Student: The target is a bacterial DUF2999 family protein, with this sequence: MQDVGQMLKDMNLDVTKIQEIAAAAQGNPFAALSKMQELGISMETLQKLMGAVMANPQAFLDMATQAGVPSETLDSVKDQLKRFT

The starting minibinder is: SSLLERALRKVARTRERQIERVRRRGGSEEEIRRVIPLLSFYAREAERAARRGDEEALREALRAL

Co-folded model of the target and the binder:
């Protein structure tokens, strides 16, 4: 079973990068996409990540908490997930 | 507006590009299906930005997609 924590590690994503992306997303979702590209994260990687997240959103949030993502950042991610659906 | 139309064209081109990449590497039909919701989300966000007059968001879409 591949988990979100391992996917984040494989993508060379750390807590700092996640925080930067989430902060950019608060303004508008396209700014988050720009930040991801700046950090070297491809659209293909985003597609795979979103697929995994949508399969089990709570598992993603739990694993992100375990990886050390701050709760404020996770609240922002939850808001983006609601808009996705 | 012309800005919205440009953003929607970018979404469409990016969608085509991503689907083609998945097909070229022999990706599954499920991988292809996941491209559609992601790019549909960005199309909806572009439309929302246009409705609220947020031209900066639309310009960012053109840069990011």
């Amino acid at each position: 079973m591949q988990d979100v924590g391992q996917m984040l590690k494989d993508m060379n994503l750390d807590v700092t990068k996640i925080q930067e992306i989430a902060a950019a997303a608060q303004g508008n979702p396209f700014a988050a996409l720009s930040k991801m590209q700046e950090l070297g994260i491809s659209m293909e990687t985003l597609q795979k990540l979103m697929g995994a997240v949508m399969a089990n959103p709570q598992a993603f949030l739990d694993m992100a908490t375990q990886a050390g993502v701050p709760s404020e950042t996770l609240d922002s991610v939850k808001d983006q997930l609601k808009r996705f659906t | 507006s012309s800005l919205l139309e440009r953003a929607l064209r970018k979404v469409a081109r990016t969608r085509e590009r991503q689907i083609e990449r998945v097909r070229r590497r022999g990706g599954s039909e499920e991988e292809i299906r996941r491209v559609i919701p992601l790019l549909s989300f960005y199309a909806r966000e572009a439309e929302r930005a246009a409705r609220r007059g947020d031209e900066e968001a639309l310009r960012e879409a053109l840069r990011a997609l």

Tutor: The structures and the changes in binding are all computed, and none is confirmed by measurement.

Student: What is your verdict on E31D with R52E: a help, a hindrance, or neither?

Tutor: A predicted help, so this variant becomes the parent, the design that further replacements build on. On helix 2, binder Glu31 makes a backbone hydrogen bond with target Gln47, whereas the shorter Asp31 has no lasting contact here. Position 52 has none before or after, so the contacts don't explain the gain.

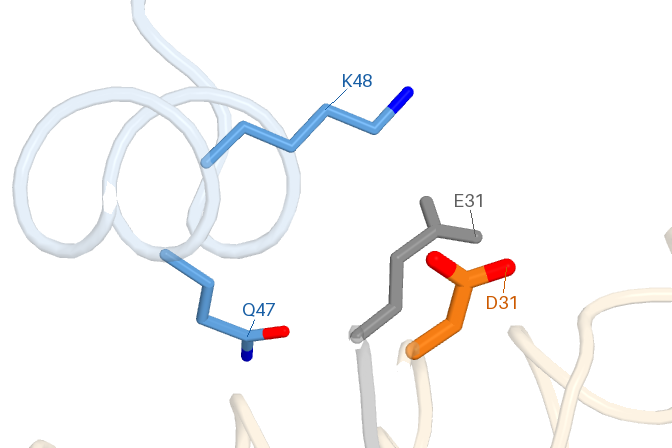
E31D near target Gln47 and Lys48, with the old side chain gray, the new one orange and target residues blue. Only one of the repeated predictions is pictured each time, with dashes for its possible hydrogen bonds; the text counts only contacts that most of the models share.

Student: Following A46K and A57E, how does the binder compare with the parent?

Tutor: It is predicted to bind far worse, with no reliable placement on the target. Binder Ala46 on helix 2 and Ala57 on helix 3 both graze target Phe30, and Ala57 also brushes Asn28. Long, charged side chains may fit poorly beside that aromatic ring, though either replacement could be responsible.

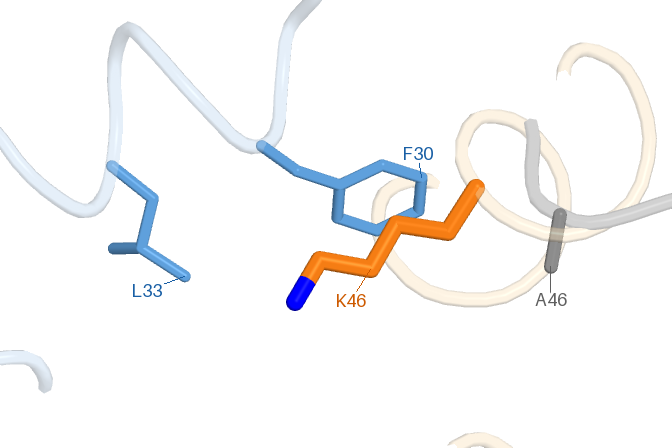
A46K laid onto the parent's pose, near target Phe30 and Leu33.

Student: Is the E45G variant better, worse, or the same?

Tutor: Far worse in the prediction, which finds no convincing complex. Binder Glu45, on helix 2, rests against target Pro29 and Phe30 and forms a salt bridge with Arg83. Glycine offers neither packing surface nor charge, and its flexibility may also weaken the helix.

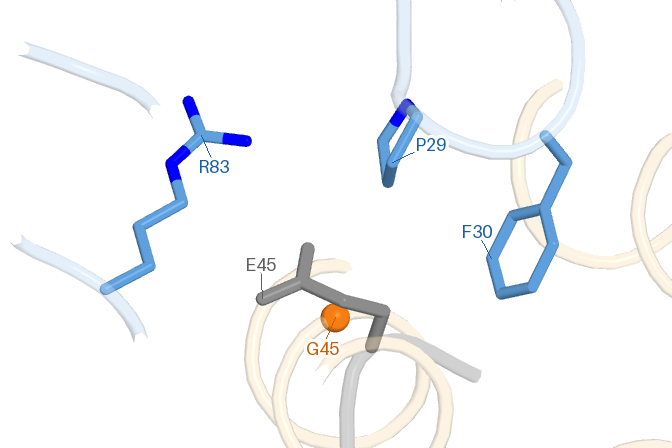
E45G beside target Pro29, Phe30 and Arg83.

Student: Do F41I and E45L together help or hinder?

Tutor: They greatly hinder predicted binding, leaving the binder's position uncertain. In the parent, Phe41 lies against target Pro29, Arg83 and Phe84, one helical turn from binder Glu45. Isoleucine gives up the flat ring, and leucine cannot replace glutamate's salt bridge to Arg83. Either loss might matter.

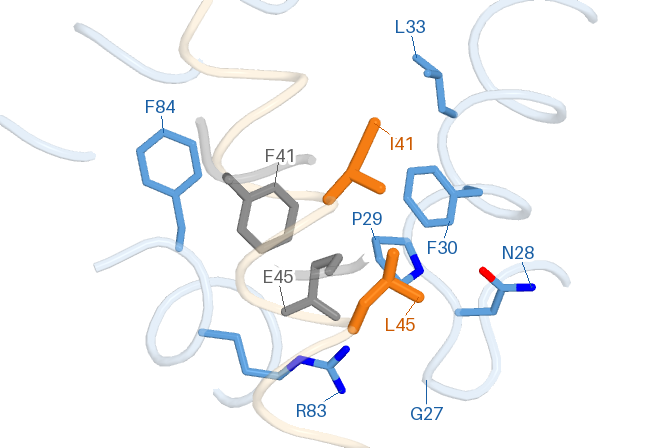
F41I and E45L laid onto the parent's pose, near target Pro29, Phe30, Arg83 and Phe84.

Student: After E47R, how does binding compare?

Tutor: It is expected to be comparable, and the parent stays. Neither glutamate nor arginine at this helix 2 position holds a steady contact with the target, which may be why reversing the charge matters so little.

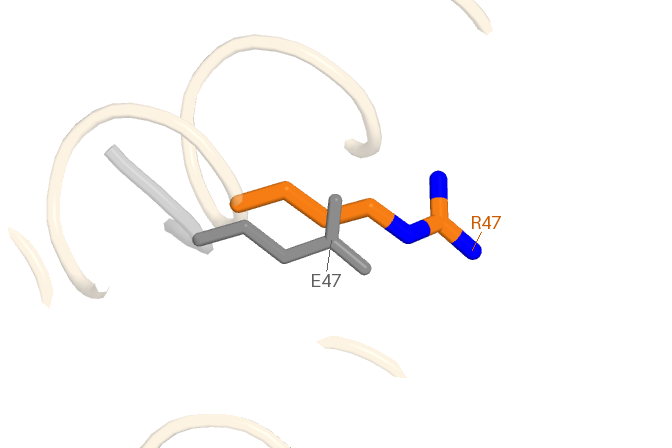
E47R on the binder, with no target residue close enough to draw.

Student: Is R44A better than the parent, worse, or the same?

Tutor: Worse, as modelled. Binder Arg44 reaches from helix 2 to hydrogen-bond with the backbone of target Phe84, which alanine's methyl group cannot do. Binder Leu38 also loses its packing with Phe84, and Phe41 with target Arg83, so Arg44 may hold this end of the target in place. Binder Arg48 no longer sits near the like-charged Arg83, but any relief seems insufficient.

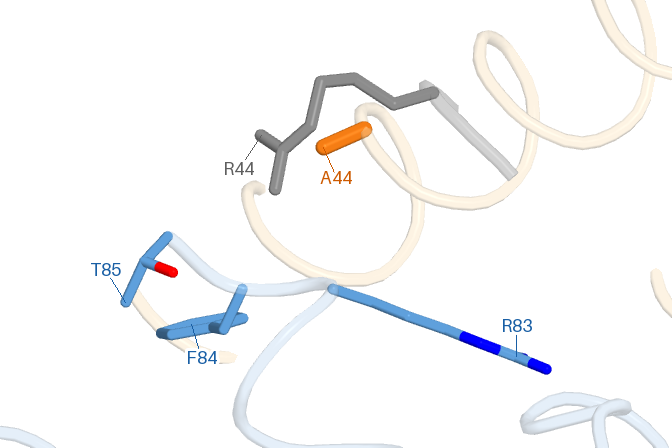
R44A beside target Arg83, Phe84 and Thr85.

Student: What is the verdict on Q18R with R34L?

Tutor: A large predicted hindrance, with no dependable bound arrangement. Binder Gln18, on helix 1, touches target Met43 and hydrogen-bonds to Gln47, which binder Arg34 on helix 2 only skims. A long, charged arginine may suit the nonpolar Met43 poorly, but its effect can't be separated from that of R34L.

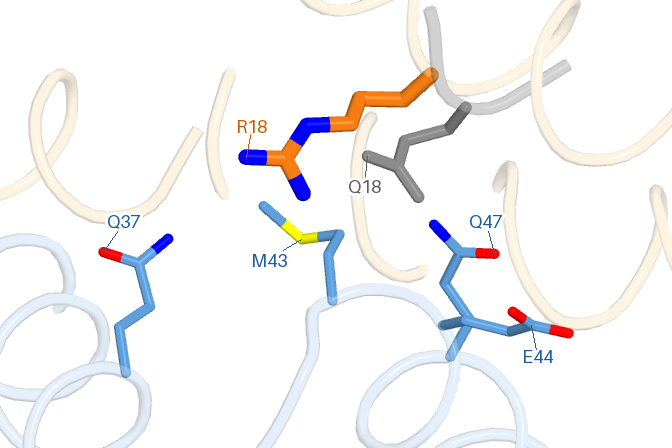
Q18R laid onto the parent's pose, near target Met43, Glu44 and Gln47.

Student: Following Y42L, how does the binder fare?

Tutor: It is predicted to bind far worse, and no clear pose emerges. Binder Tyr42, on helix 2, presses against target Phe30 and Leu33. Leucine is hydrophobic too, so this patch probably needs the reach and broad face of the ring.

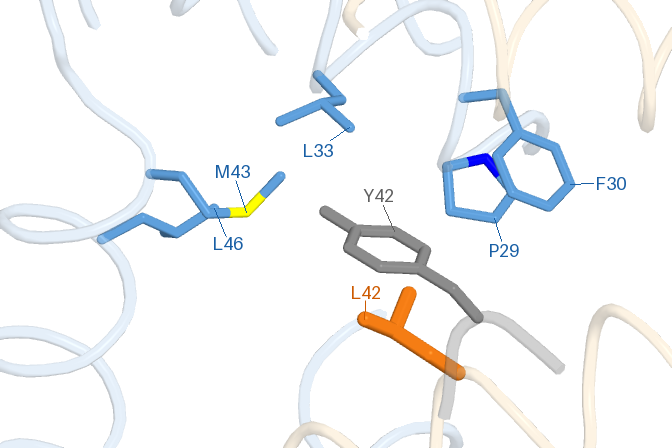
Y42L laid onto the parent's pose, among target residues including Phe30 and Leu33.

Student: Is the variant with E45V and L65V better, worse, or the same?

Tutor: Far worse by prediction, without a trustworthy pose. Valine at 45 cannot pair with target Arg83, and valine at the binder's last position may fall short of target Leu33, which Leu65 touches. Their shares are unknown, but glycine, leucine and valine at 45 have now all appeared in much poorer variants, suggesting that the glutamate matters.

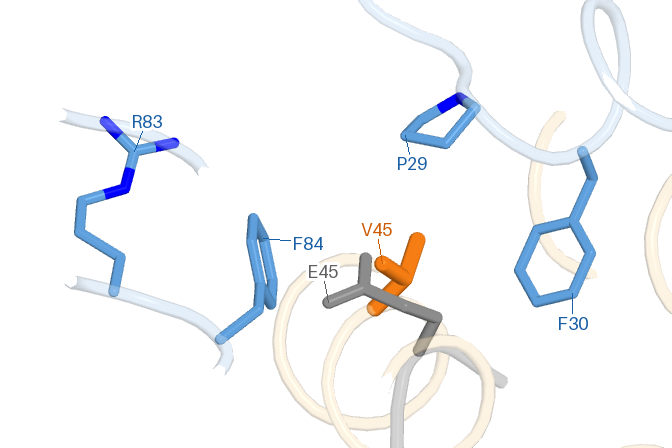
E45V beside target Pro29, Phe30, Arg83 and Phe84.

Student: Are V35T and R48F a help, a hindrance, or neither?

Tutor: A hindrance to computed binding. Both lie on helix 2. Binder Thr35 keeps valine's packing against target Gln47, while Phe48 removes a positive charge near target Arg83 but makes only glancing contact. Binder Leu38 trades target Phe84 for Met50, and Gln18 loses its hydrogen bond to Gln47. Removing an apparent repulsion doesn't guarantee a gain.

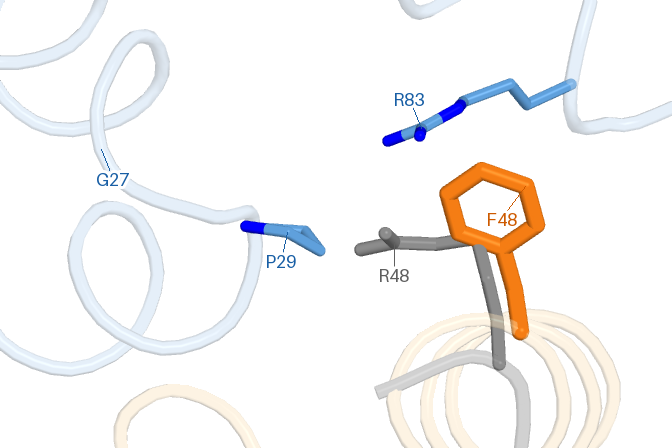
R48F near target Gly27, Pro29 and Arg83.

Student: With P37M and E47R, how does the binder compare?

Tutor: It is predicted to bind better and becomes the parent. Binder Pro37 packs against target Phe84, Met37 only brushes it, and binder Arg47 has no steady contact. Elsewhere, binder Arg34 gains packing with target Gly51 and Leu38 with Met43, while Gln18 loses its hydrogen bond to target Gln47. Since E47R alone changes little, P37M probably contributes, perhaps because removing proline lets helix 2 settle differently.

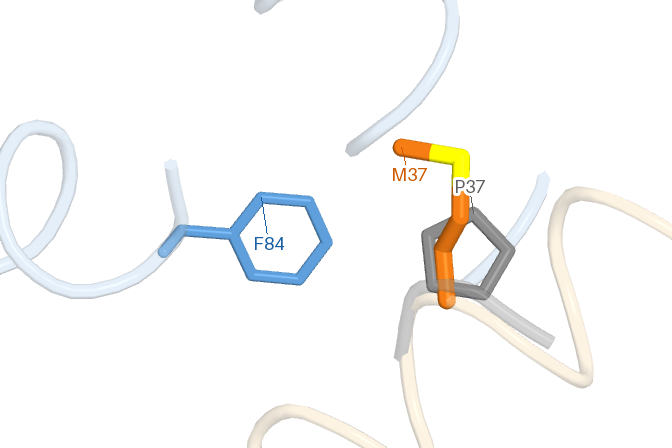
P37M beside target Phe84.

Student: Is Q18V better, worse, or the same?

Tutor: Better in the prediction, and it is carried forward. Binder Gln18 touches target Met43, whereas Val18 touches both Met43 and Glu44. A compact, nonpolar side chain plausibly suits methionine and the carbon stem of glutamate. Binder Asp31 now packs against and hydrogen-bonds to target Gln47, and binder Arg34 leaves Gly51 for a hydrogen bond to the Gln47 backbone.

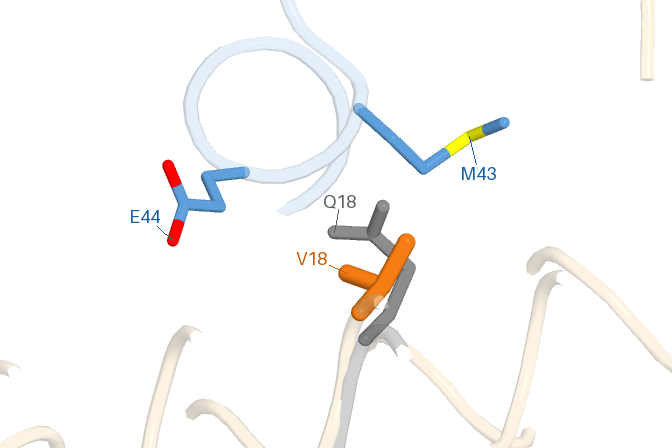
Q18V beside target Met43 and Glu44.

Student: What is your verdict on M37Q with F41Y?

Tutor: A predicted help, and both join the parent. Binder Met37 has by now no steady contact, while Gln37 packs against target Phe84. Binder Tyr41 keeps the ring's contacts with target Pro29, Arg83 and Phe84. Binder Arg48 gains packing with Arg83, though Asp31 and Arg34 each lose a contact with target Gln47, and Tyr42 one with Pro29. Side chains that pack while offering a polar tip may suit this area, but neither replacement is tested alone.

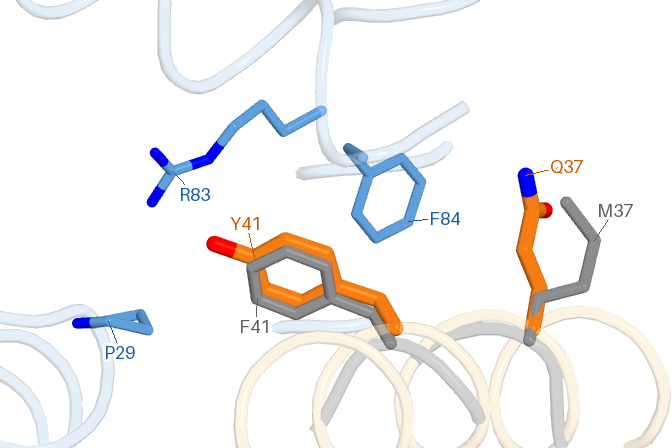
F41Y and M37Q beside target Pro29, Arg83 and Phe84.

Student: Following Q37M and Y42L, how does binding compare?

Tutor: It is expected to be far worse, with no credible pose. The variant removes both the glutamine lying against target Phe84 and the ring against target Phe30 and Leu33. Y42L alone is very damaging in an earlier parent, so it could well account for this.

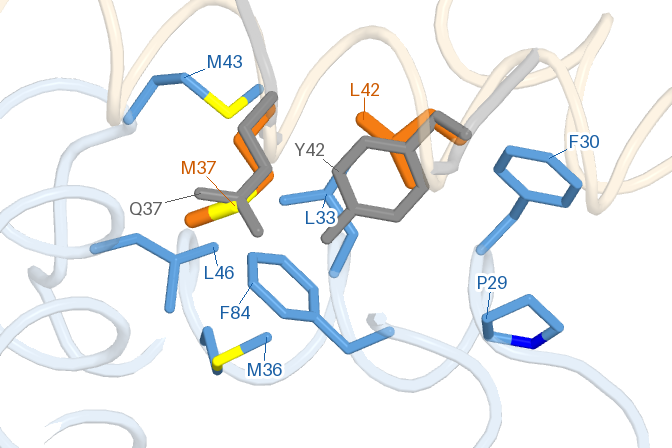
Y42L and Q37M laid onto the parent's pose, near target Phe30, Leu33 and Phe84.

Student: Is the variant with D31N and D54Q better, worse, or the same?

Tutor: Far worse as computed, and its placement is unresolved. In this parent, Asp31 hydrogen-bonds to target Gln47 and forms a salt bridge with target Lys48, while Asp54, in a binder loop, just grazes target Gly27. Asparagine keeps the size but loses the charge, so the salt bridge is a plausible cause, although D54Q may contribute.

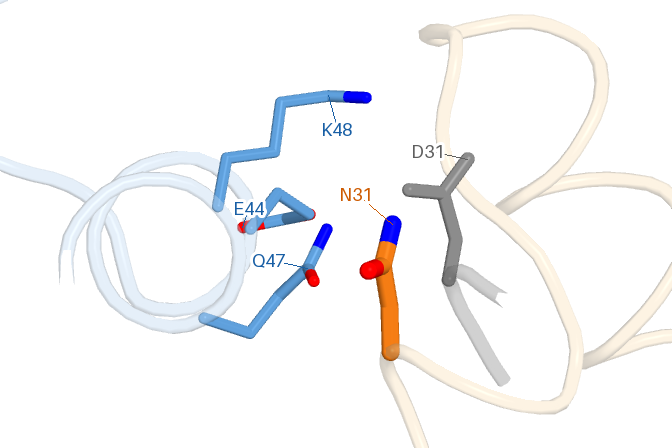
D31N laid onto the parent's pose, near target Glu44, Gln47 and Lys48.

Student: Is L38F a help, a hindrance, or neither?

Tutor: A large hindrance to predicted binding. Binder Leu38, on helix 2, nestles among target Met43, Leu46, Gln47 and Phe84. Phe38 exchanges Gln47 for Met50 and keeps the others. Binder Tyr42 gains target Pro29, but Asp31 loses its hydrogen bond to Gln47 and binder Leu39 its packing with Met43. The bulkier ring probably displaces its neighbours.

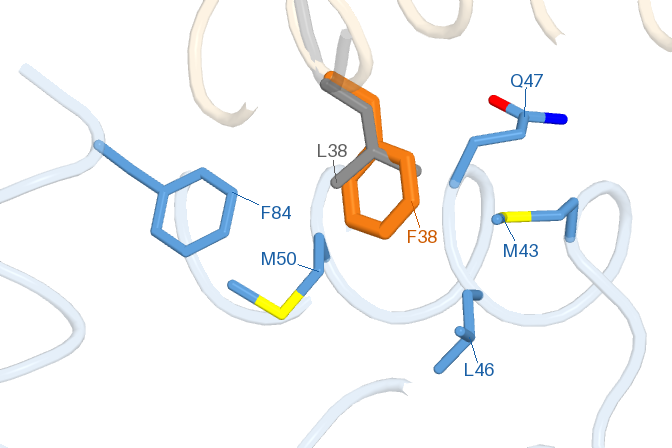
L38F among target Met43, Leu46, Gln47, Met50 and Phe84.

Student: Which design is best overall?

Tutor: The current parent, predicted to bind far better than the start, with a confidently modelled interface. It carries Q18V, E31D, P37Q, F41Y, E47R and R52E, and reads: SSLLERALRKVARTRERVIERVRRRGGSEEDIRRVIQLLSYYAREARRAAREGDEEALREALRAL

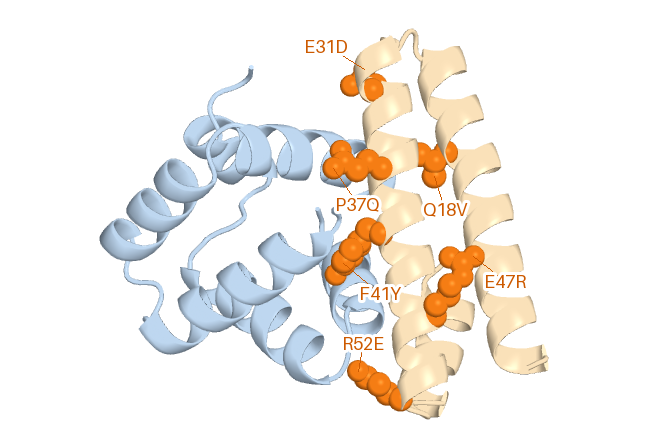
The final complex, with the target pale blue, the binder pale orange and side chains that differ from the start as orange spheres.

Student: So what does this target want from a binder?

Tutor: The predictions favor an interface carried mainly by helix 2. They prefer leucine at 38 among target Met43, Leu46 and Phe84, an aromatic ring at 41 against Pro29, Arg83 and Phe84, and tyrosine at 42 against Phe30 and Leu33. Valine at 18 suits target Met43, and glutamine at 37, tested alongside Tyr41, fits by Phe84.

Around that core, they favor polar partners: binder Glu45 for target Arg83, binder Arg44 for the Phe84 backbone, and probably binder Asp31 for target Gln47 and Lys48. They argue against enlarging Leu38 to phenylalanine, removing the ring at 42, or stripping away Arg44 or Glu45. Less certainly, since the replacements come in pairs, they discourage neutralizing Asp31 or putting long, charged side chains at 46 and 57, beside target Phe30.